# Nanobody substitutions against a DUF982 domain-containing protein

The target is a DUF982 domain-containing protein from Falsirhodobacter.

Target sequence: MSAWIKPIVFDHGPAGTAVSYESTDDALAALNGDWPTRSGRDYLSAKSMCEAAVKGRECHSRARDAFLFAAEEVGLFPRF

Starting nanobody, numbered sequentially along the chain: EVQLVESGGGLVQAGGSLRLSCVASGIIVGSSTMAWYRQPPGNERDWVATIGLRRTKYADSVKGRFTVSRDNAKNTLYLQMNSLEPEDTATYYCWDSDTEIWGQGTLVTVSS

Modelled complex:
Amino acid sequence: MSAWIKPIVFDHGPAGTAVSYESTDDALAALNGDWPTRSGRDYLSAKSMCEAAVKGRECHSRARDAFLFAAEEVGLFPRF
Amino acid sequence: EVQLVESGGGLVQAGGSLRLSCVASGIIVGSSTMAWYRQPPGNERDWVATIGLRRTKYADSVKGRFTVSRDNAKNTLYLQMNSLEPEDTATYYCWDSDTEIWGQGTLVTVSS
């Protein structure tokens, strides 16, 4: 089960619409989708960590932490 | 109940230093990813620094001048701000990733 105990909720730019990520699978889908970069250090780390966690080779809390860093890298900040 | 309380803000001249504190209750500071954000007057909130489980990361604008740290005995997150510039003027907030709780903020004003 890849669900996080606490989801992460971000502001989604000027529109103010919140975006919630509730699991490592949600995070990985976002990273594989229309993520703003394909070459950022934190993007690459998050992709690797989320893939490892889904395969049972890493804990999901560390994958969540790596995803937070990837969000910060692209200016996606926690809802205020 | 989870609470984050910032303090240590104030008026300082350019080139000066301040240390901000974020005292936490209801969480263990050493076991959570936490961050500092700031909101300059009339502008949007901006990211300053994050202290994660395995590493610490700083915005380019503060790298080399600011240091984030924890004191587990006091359950407190710190932001040491050196070589302050007028552009650092903002309300500074601490944030906890596990609970998504924000503090009330502490104002830092840097005069030229």

Every structure and binding effect described here is a computational prediction, not a measurement.

1. Are T to P at position 33, S to D at position 97 and D to E at position 98 together a gain, a loss or a wash? Prediction: a large loss. In the starting nanobody, T33 in CDR1 hydrogen-bonds to target D65, while CDR3 holds target R64 through the S97 backbone and a D98 salt bridge. The mutant cannot be placed reliably, and no single substitution can be blamed. The starting design remains the current lead.

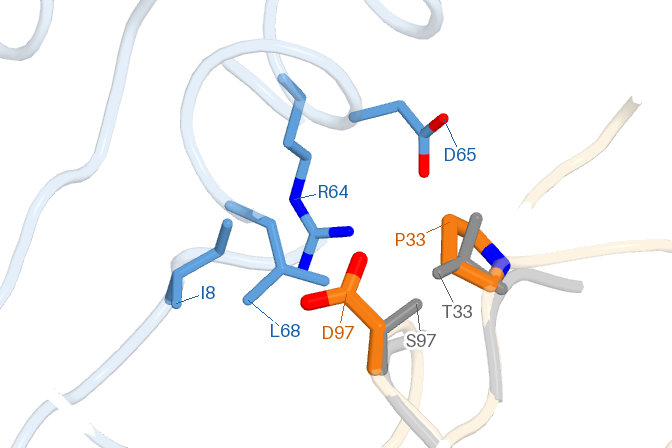
Nanobody S to D at position 97 and T to P at position 33, overlaid on the earlier pose, with old side chains gray, new ones orange and target I8, R64, D65 and L68 blue. Here and below, any dashes link polar atoms that lie close in one sampled model; the discussion ignores those that don't recur across predictions.

2. Does E to D at position 100 strengthen or weaken the complex? Prediction: it strengthens it. E100 in CDR3 rests against target V9 and hydrogen-bonds to its backbone. The shorter aspartate only grazes target K6 and R79, so the contacts do not explain the gain. This mutant becomes the current lead.

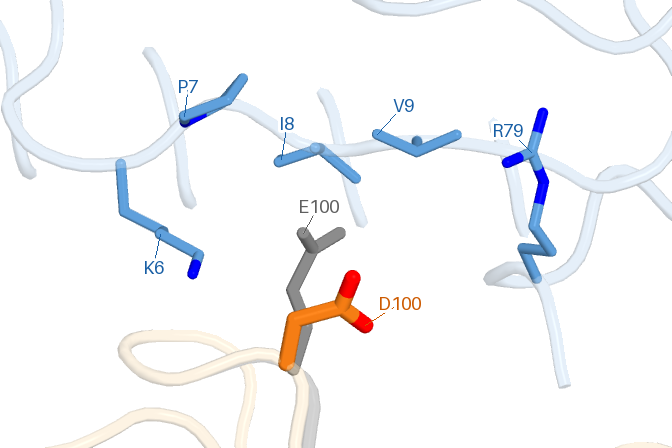
E to D at position 100, with target K6, V9 and R79.

3. Is complex formation favoured or disfavoured by G to W at position 52? Prediction: strongly disfavoured. G52 in CDR2 lies just within reach of target D65 and F69. With tryptophan there is no dependable binding arrangement, perhaps because the site has little room for a side chain.

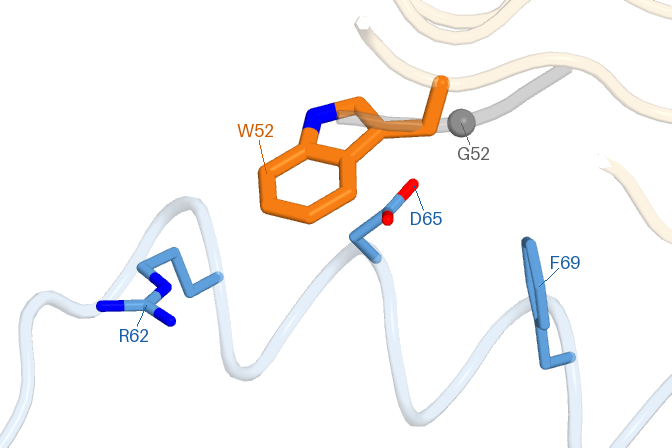
G to W at position 52, overlaid on the earlier pose, with target R62, D65 and F69.

4. A quick check on G to Y at position 52: gain, loss or wash? Prediction: a large loss. Tyrosine also leaves the nanobody's placement uncertain. Its hydroxyl could in principle bond to target D65, but the ring probably needs space that glycine leaves free.

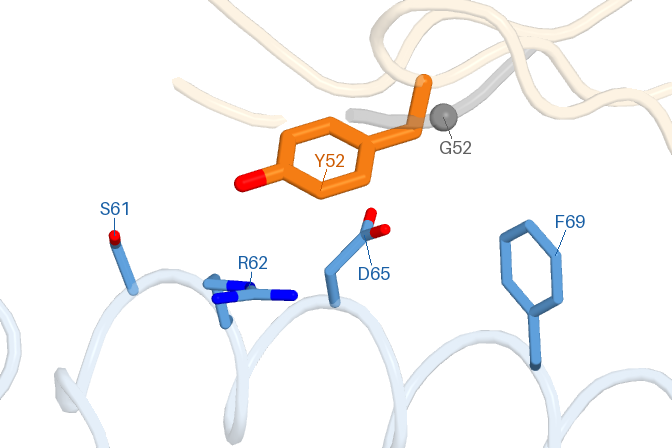
G to Y at position 52, overlaid on the earlier pose, with target S61, R62, D65 and F69.

5. Do T to D at position 33, G to K at position 52 and R to Y at position 55 strengthen or weaken the complex? Prediction: they weaken it greatly. No trustworthy pose emerges. Possible causes include an acid facing target D65, crowding at nanobody position 52 and removal of the salt bridge from R55 in CDR2 to target D42.

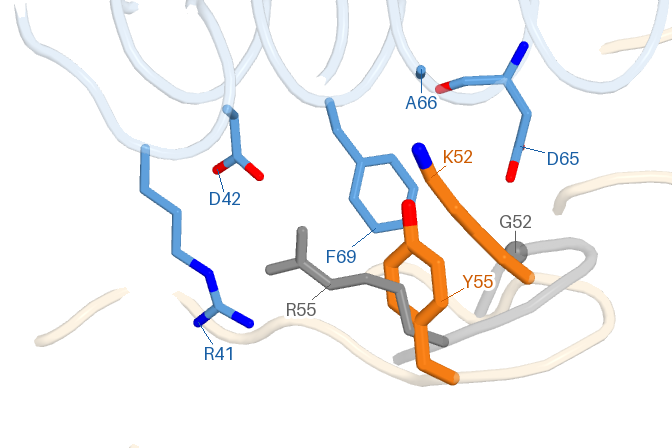
R to Y at position 55 and G to K at position 52, overlaid on the earlier pose, with target R41, D42, D65 and F69.

6. Is binding favoured or disfavoured by L to F at position 53, R to M at position 54 and S to D at position 97? Prediction: strongly disfavoured. In CDR2, F53 keeps leucine's contacts with target D65, and M54 trades an awkward approach to positively charged target R62 for contact with target A66. Nanobody D97 forms a salt bridge with target R64, but its neighbour D98 loses that pairing. The new acid also sits near target D65, a plausible cost that this mutant cannot isolate.

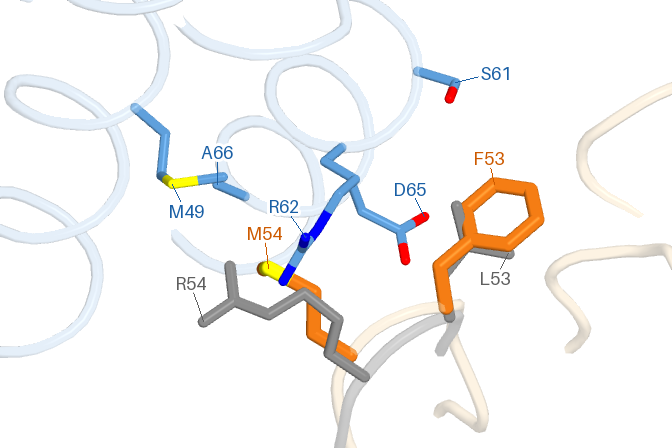
R to M at position 54 and L to F at position 53, with target R62, D65 and A66.

7. Is W to M at position 95 a gain, a loss or a wash? Prediction: a large loss. W95 in CDR3 nestles against target L68 and P78, whereas the methionine mutant has no reliable placement. A thin, flexible side chain seems a poor replacement for a broad ring on this nonpolar patch.

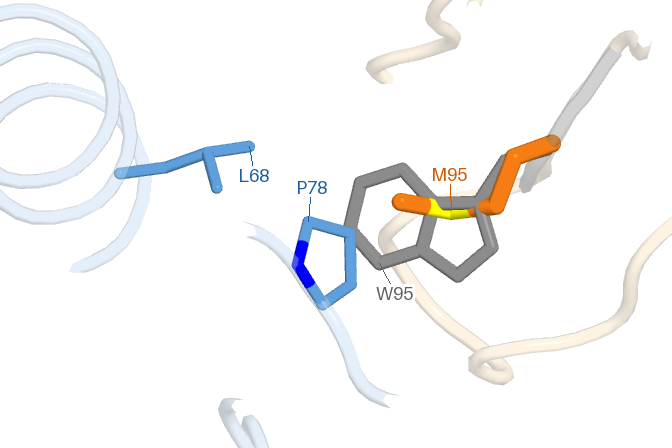
W to M at position 95, overlaid on the earlier pose, with target L68 and P78.

8. Do T to A at position 33, S to E at position 97 and D to G at position 100 strengthen or weaken the complex? Prediction: they weaken it greatly. Nanobody A33 loses the hydrogen bond to target D65, and G100 makes no lasting contact. Nanobody E97 reaches target L68 and takes over the salt bridge to target R64 from nanobody D98, but again brings an acid near target D65. Packing by nanobody T50 and K57 also diminishes, so the damage may be shared.

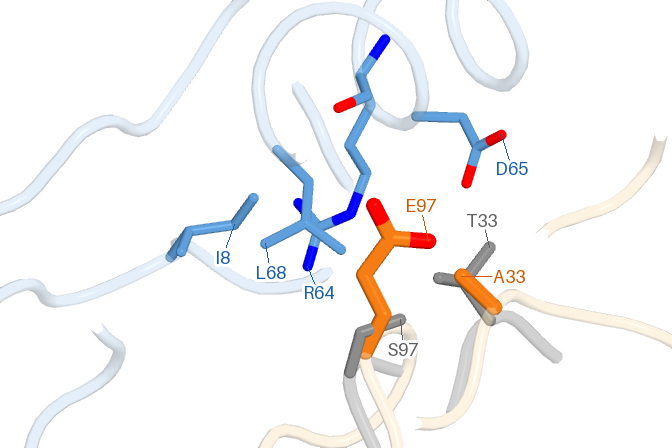
S to E at position 97 and T to A at position 33, with target I8, R64, D65 and L68.

9. Is complex formation favoured or disfavoured by W to F at position 95? Prediction: strongly disfavoured. The mutant cannot be positioned with confidence. Being aromatic is apparently not enough, and spanning target L68 and P78 may take tryptophan's larger surface.

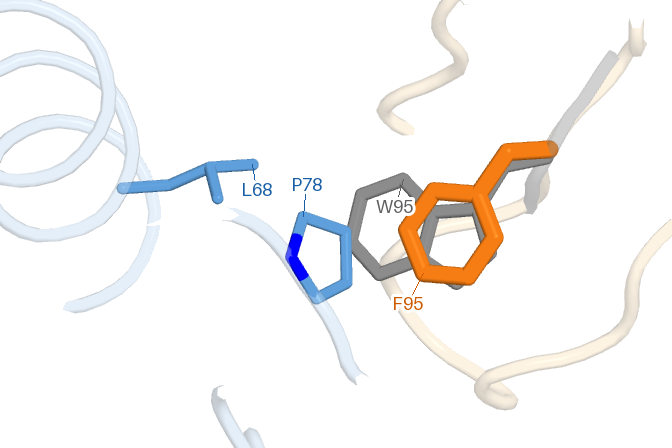
W to F at position 95, overlaid on the earlier pose, with target L68 and P78.

10. A quick check on R to Y at position 55 alone: gain, loss or wash? Prediction: a large loss. Tyrosine stays against target F69 and hydrogen-bonds to target D65, but gives up the salt bridge to target D42. Nanobody Y37 gains a hydrogen bond to target E72, while nanobody L53 loses its hold on target D65. Arginine's charge pairing seems worth keeping, even with target R41 close by.

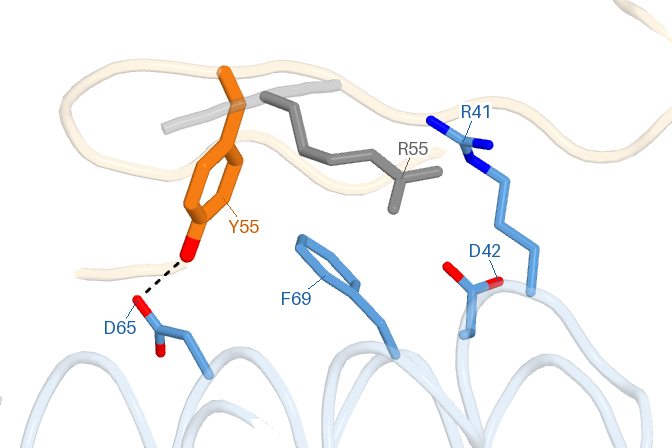
R to Y at position 55, with target R41, D42, D65 and F69.

11. Does T to K at position 33 strengthen or weaken the complex? Prediction: it weakens it greatly. Lysine could in principle pair with target D65, threonine's hydrogen-bond partner, yet no convincing pose results. A compact fit may matter more here than opposite charge.

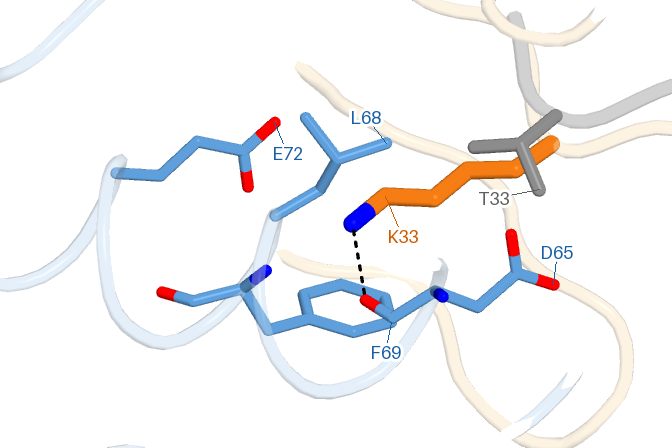
T to K at position 33, with target D65, L68, F69 and E72.

12. Is binding favoured or disfavoured by S to N at position 31? Prediction: neither; it is about the same. This CDR1 position makes no consistent contact with the target before or after, which probably explains the indifference. The current lead keeps serine.

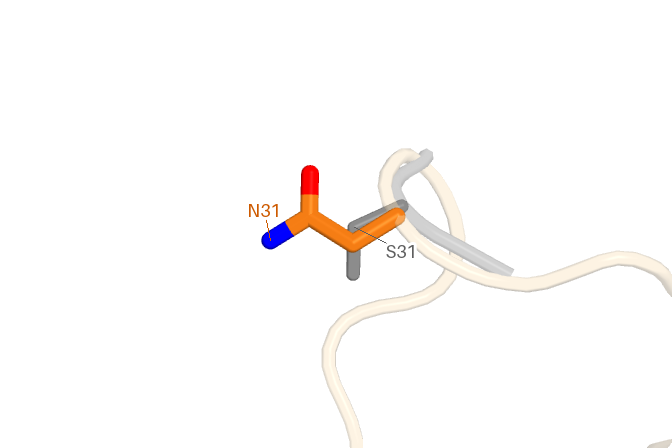
S to N at position 31, with no target residue close enough to draw.

13. Is K to T at position 57 a gain, a loss or a wash? Prediction: a gain. K57 in CDR2 forms a salt bridge with target D42 and hydrogen-bonds to the backbone of target F69. Threonine gives these up, stays against that ring and hydrogen-bonds to target E72. Nearby, nanobody T33 now meets target F69 and nanobody R55 meets target R41, while nanobody T50 and L53 lose contacts. The shorter side chain may let the loops settle more comfortably. T57 joins the current lead.

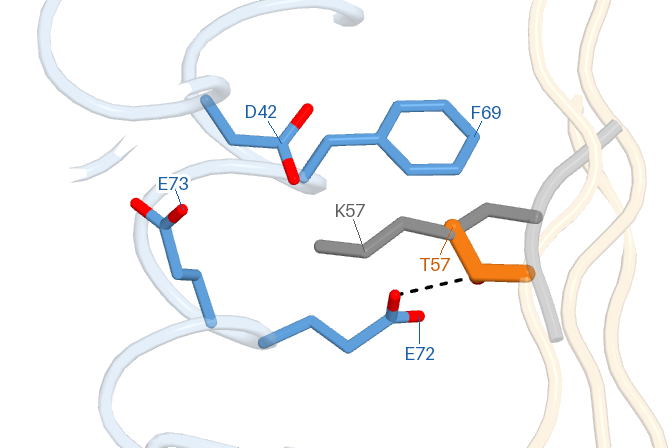
K to T at position 57, with target D42, F69, E72 and E73.

14. Does L to E at position 53 strengthen or weaken the complex? Prediction: it strengthens it. In the current lead, L53 only brushes target D65. Glutamate forms a salt bridge with target R62, probably putting an underused position to work. E53 is carried forward.

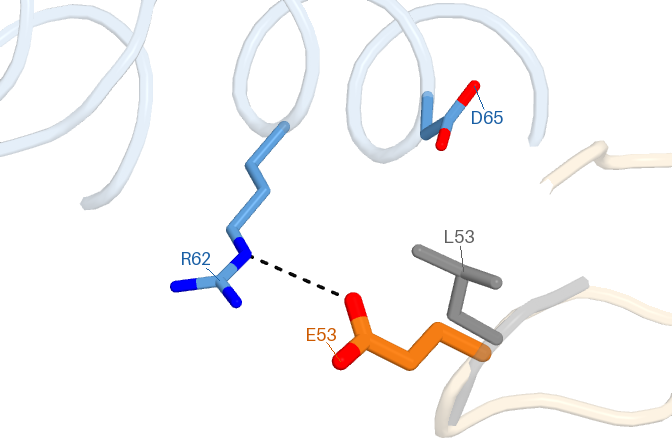
L to E at position 53, with target R62 and D65.

15. Is complex formation favoured or disfavoured by D to E at position 98? Prediction: neither; it is essentially unaffected. Nanobody D98 pairs with target R64 but lies near the like charge of target D65. Glutamate only skims target K6 and R64, so lost attraction and relieved repulsion may cancel. The current lead is unchanged.

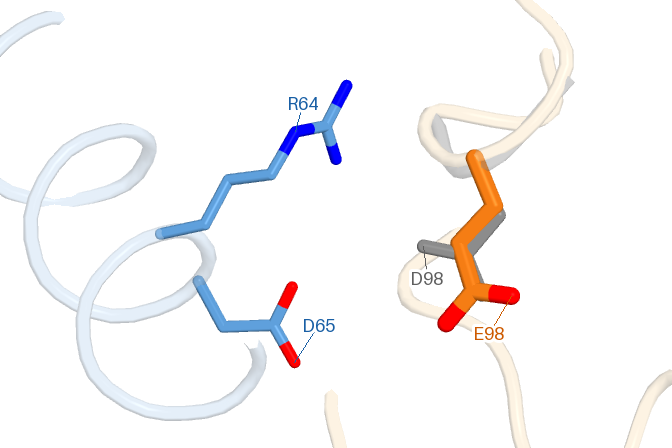
D to E at position 98, with target R64 and D65.

16. A quick check on V to L at position 29, T to P at position 33 and D to R at position 98: gain, loss or wash? Prediction: a gain. Nanobody position 29 stays clear of the target. Proline gives up threonine's hydrogen bond but fits its compact ring against target D65, L68 and F69. Arginine forfeits the salt bridge to target R64 while removing an acid near target D65, and nanobody D100 settles against target K6. All three substitutions enter the current lead, and none can be credited alone.

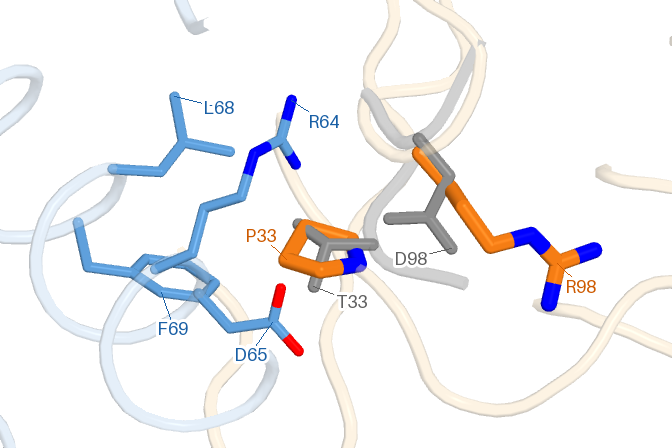
T to P at position 33 and D to R at position 98, with target R64, D65, L68 and F69.

17. Do P to L at position 33, G to Q at position 52 and D to S at position 100 strengthen or weaken the complex? Prediction: they weaken it greatly. Leucine keeps proline's partners, and glutamine hydrogen-bonds to target D65 and leans on target F69. However, serine loosens the contact with target K6, and nanobody R55 slips off target R41. Crowding at position 52 would fit the earlier mutants, but the contacts do not settle the cause.

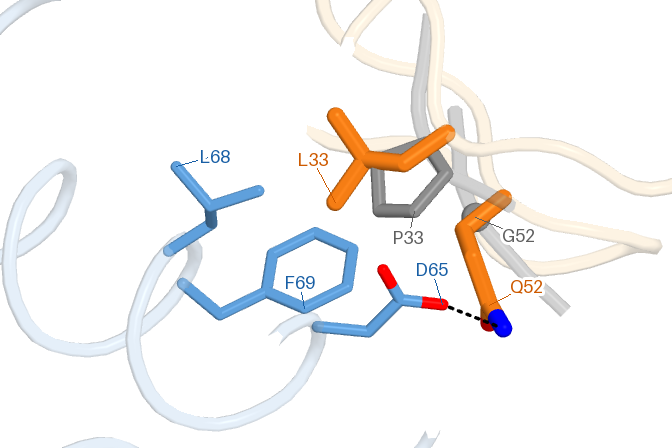
P to L at position 33 and G to Q at position 52, with target D65, L68 and F69.

18. Is binding favoured or disfavoured by W to F at position 95, now made in the current lead? Prediction: strongly disfavoured. Phenylalanine retains contact with target P78 but no longer reaches target L68, and nanobody Y37 loses its contact with target P78. This supports the idea that the patch needs the larger ring.

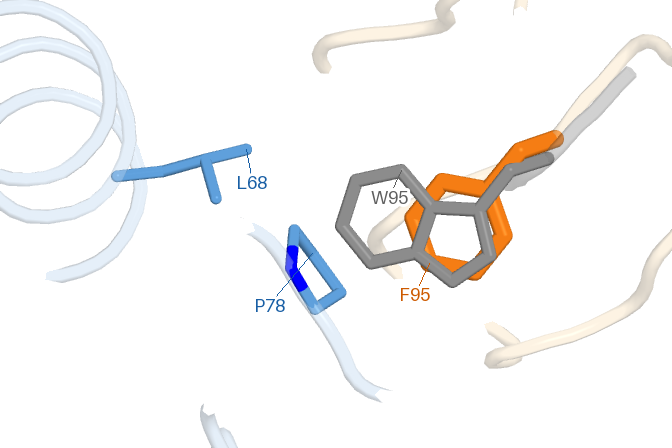
W to F at position 95, with target L68 and P78.

19. Is R to G at position 98 a gain, a loss or a wash? Prediction: a wash. Both residues make only glancing contact with target K6 and R64, suggesting that the arginine side chain contributes little. The current lead keeps R98.

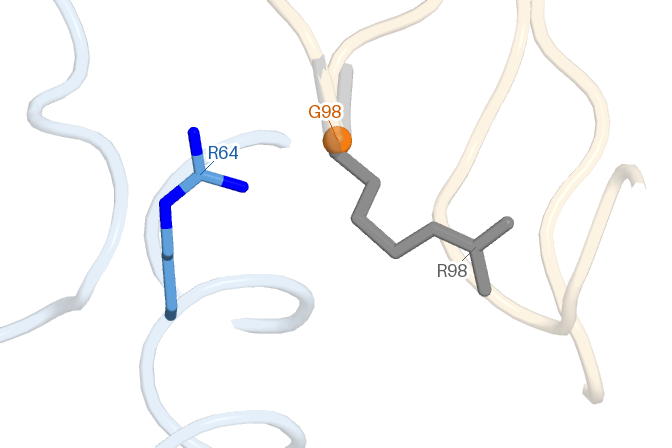
R to G at position 98, with target R64.

The best design overall is mutant 16, which is predicted to bind far better than the starting nanobody and has a confidently modelled interface. Its new residues are L29, P33, E53, T57, R98 and D100.

Final sequence: EVQLVESGGGLVQAGGSLRLSCVASGIILGSSPMAWYRQPPGNERDWVATIGERRTTYADSVKGRFTVSRDNAKNTLYLQMNSLEPEDTATYYCWDSRTDIWGQGTLVTVSS

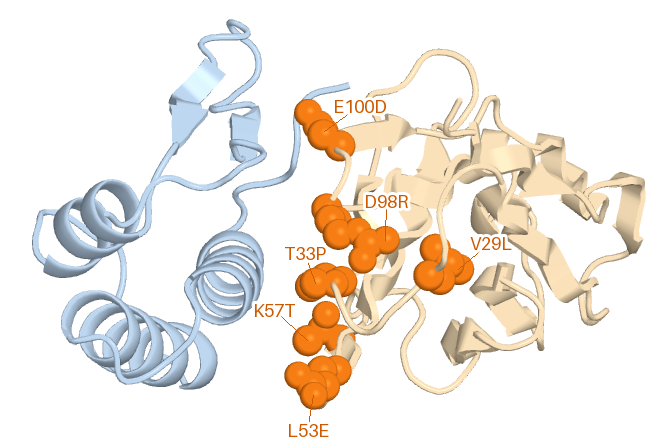
The whole final complex, with the target pale blue, the nanobody pale orange and side chains that differ from the start as orange spheres.

What does this target want from a binder? The predictions favour broad nonpolar coverage of target L68, F69, F77, P78 and F80. Tryptophan at nanobody position 95 is preferred over both methionine and phenylalanine. Framework residues Y37, R45, W47, Y93 and W102 cover the target's stretch from F77 to F80, although no mutant tests them.

Around that patch, the predictions favour a nanobody with glutamate at 53 for target R62, arginine at 55 for target D42, and threonine at 57, which joins its W47 and T50 in hydrogen-bonding to target E72. They also favour compact proline or threonine at nanobody position 33, glycine at 52, and aspartate over glutamate at 100. Positions 31 and 98 appear tolerant.

The predictions argue against bulk at nanobody position 52, lysine at 33, tyrosine at 55 and a smaller side chain at 95. An acid at 97, near target D65, is also suspect, though it appears only alongside other substitutions.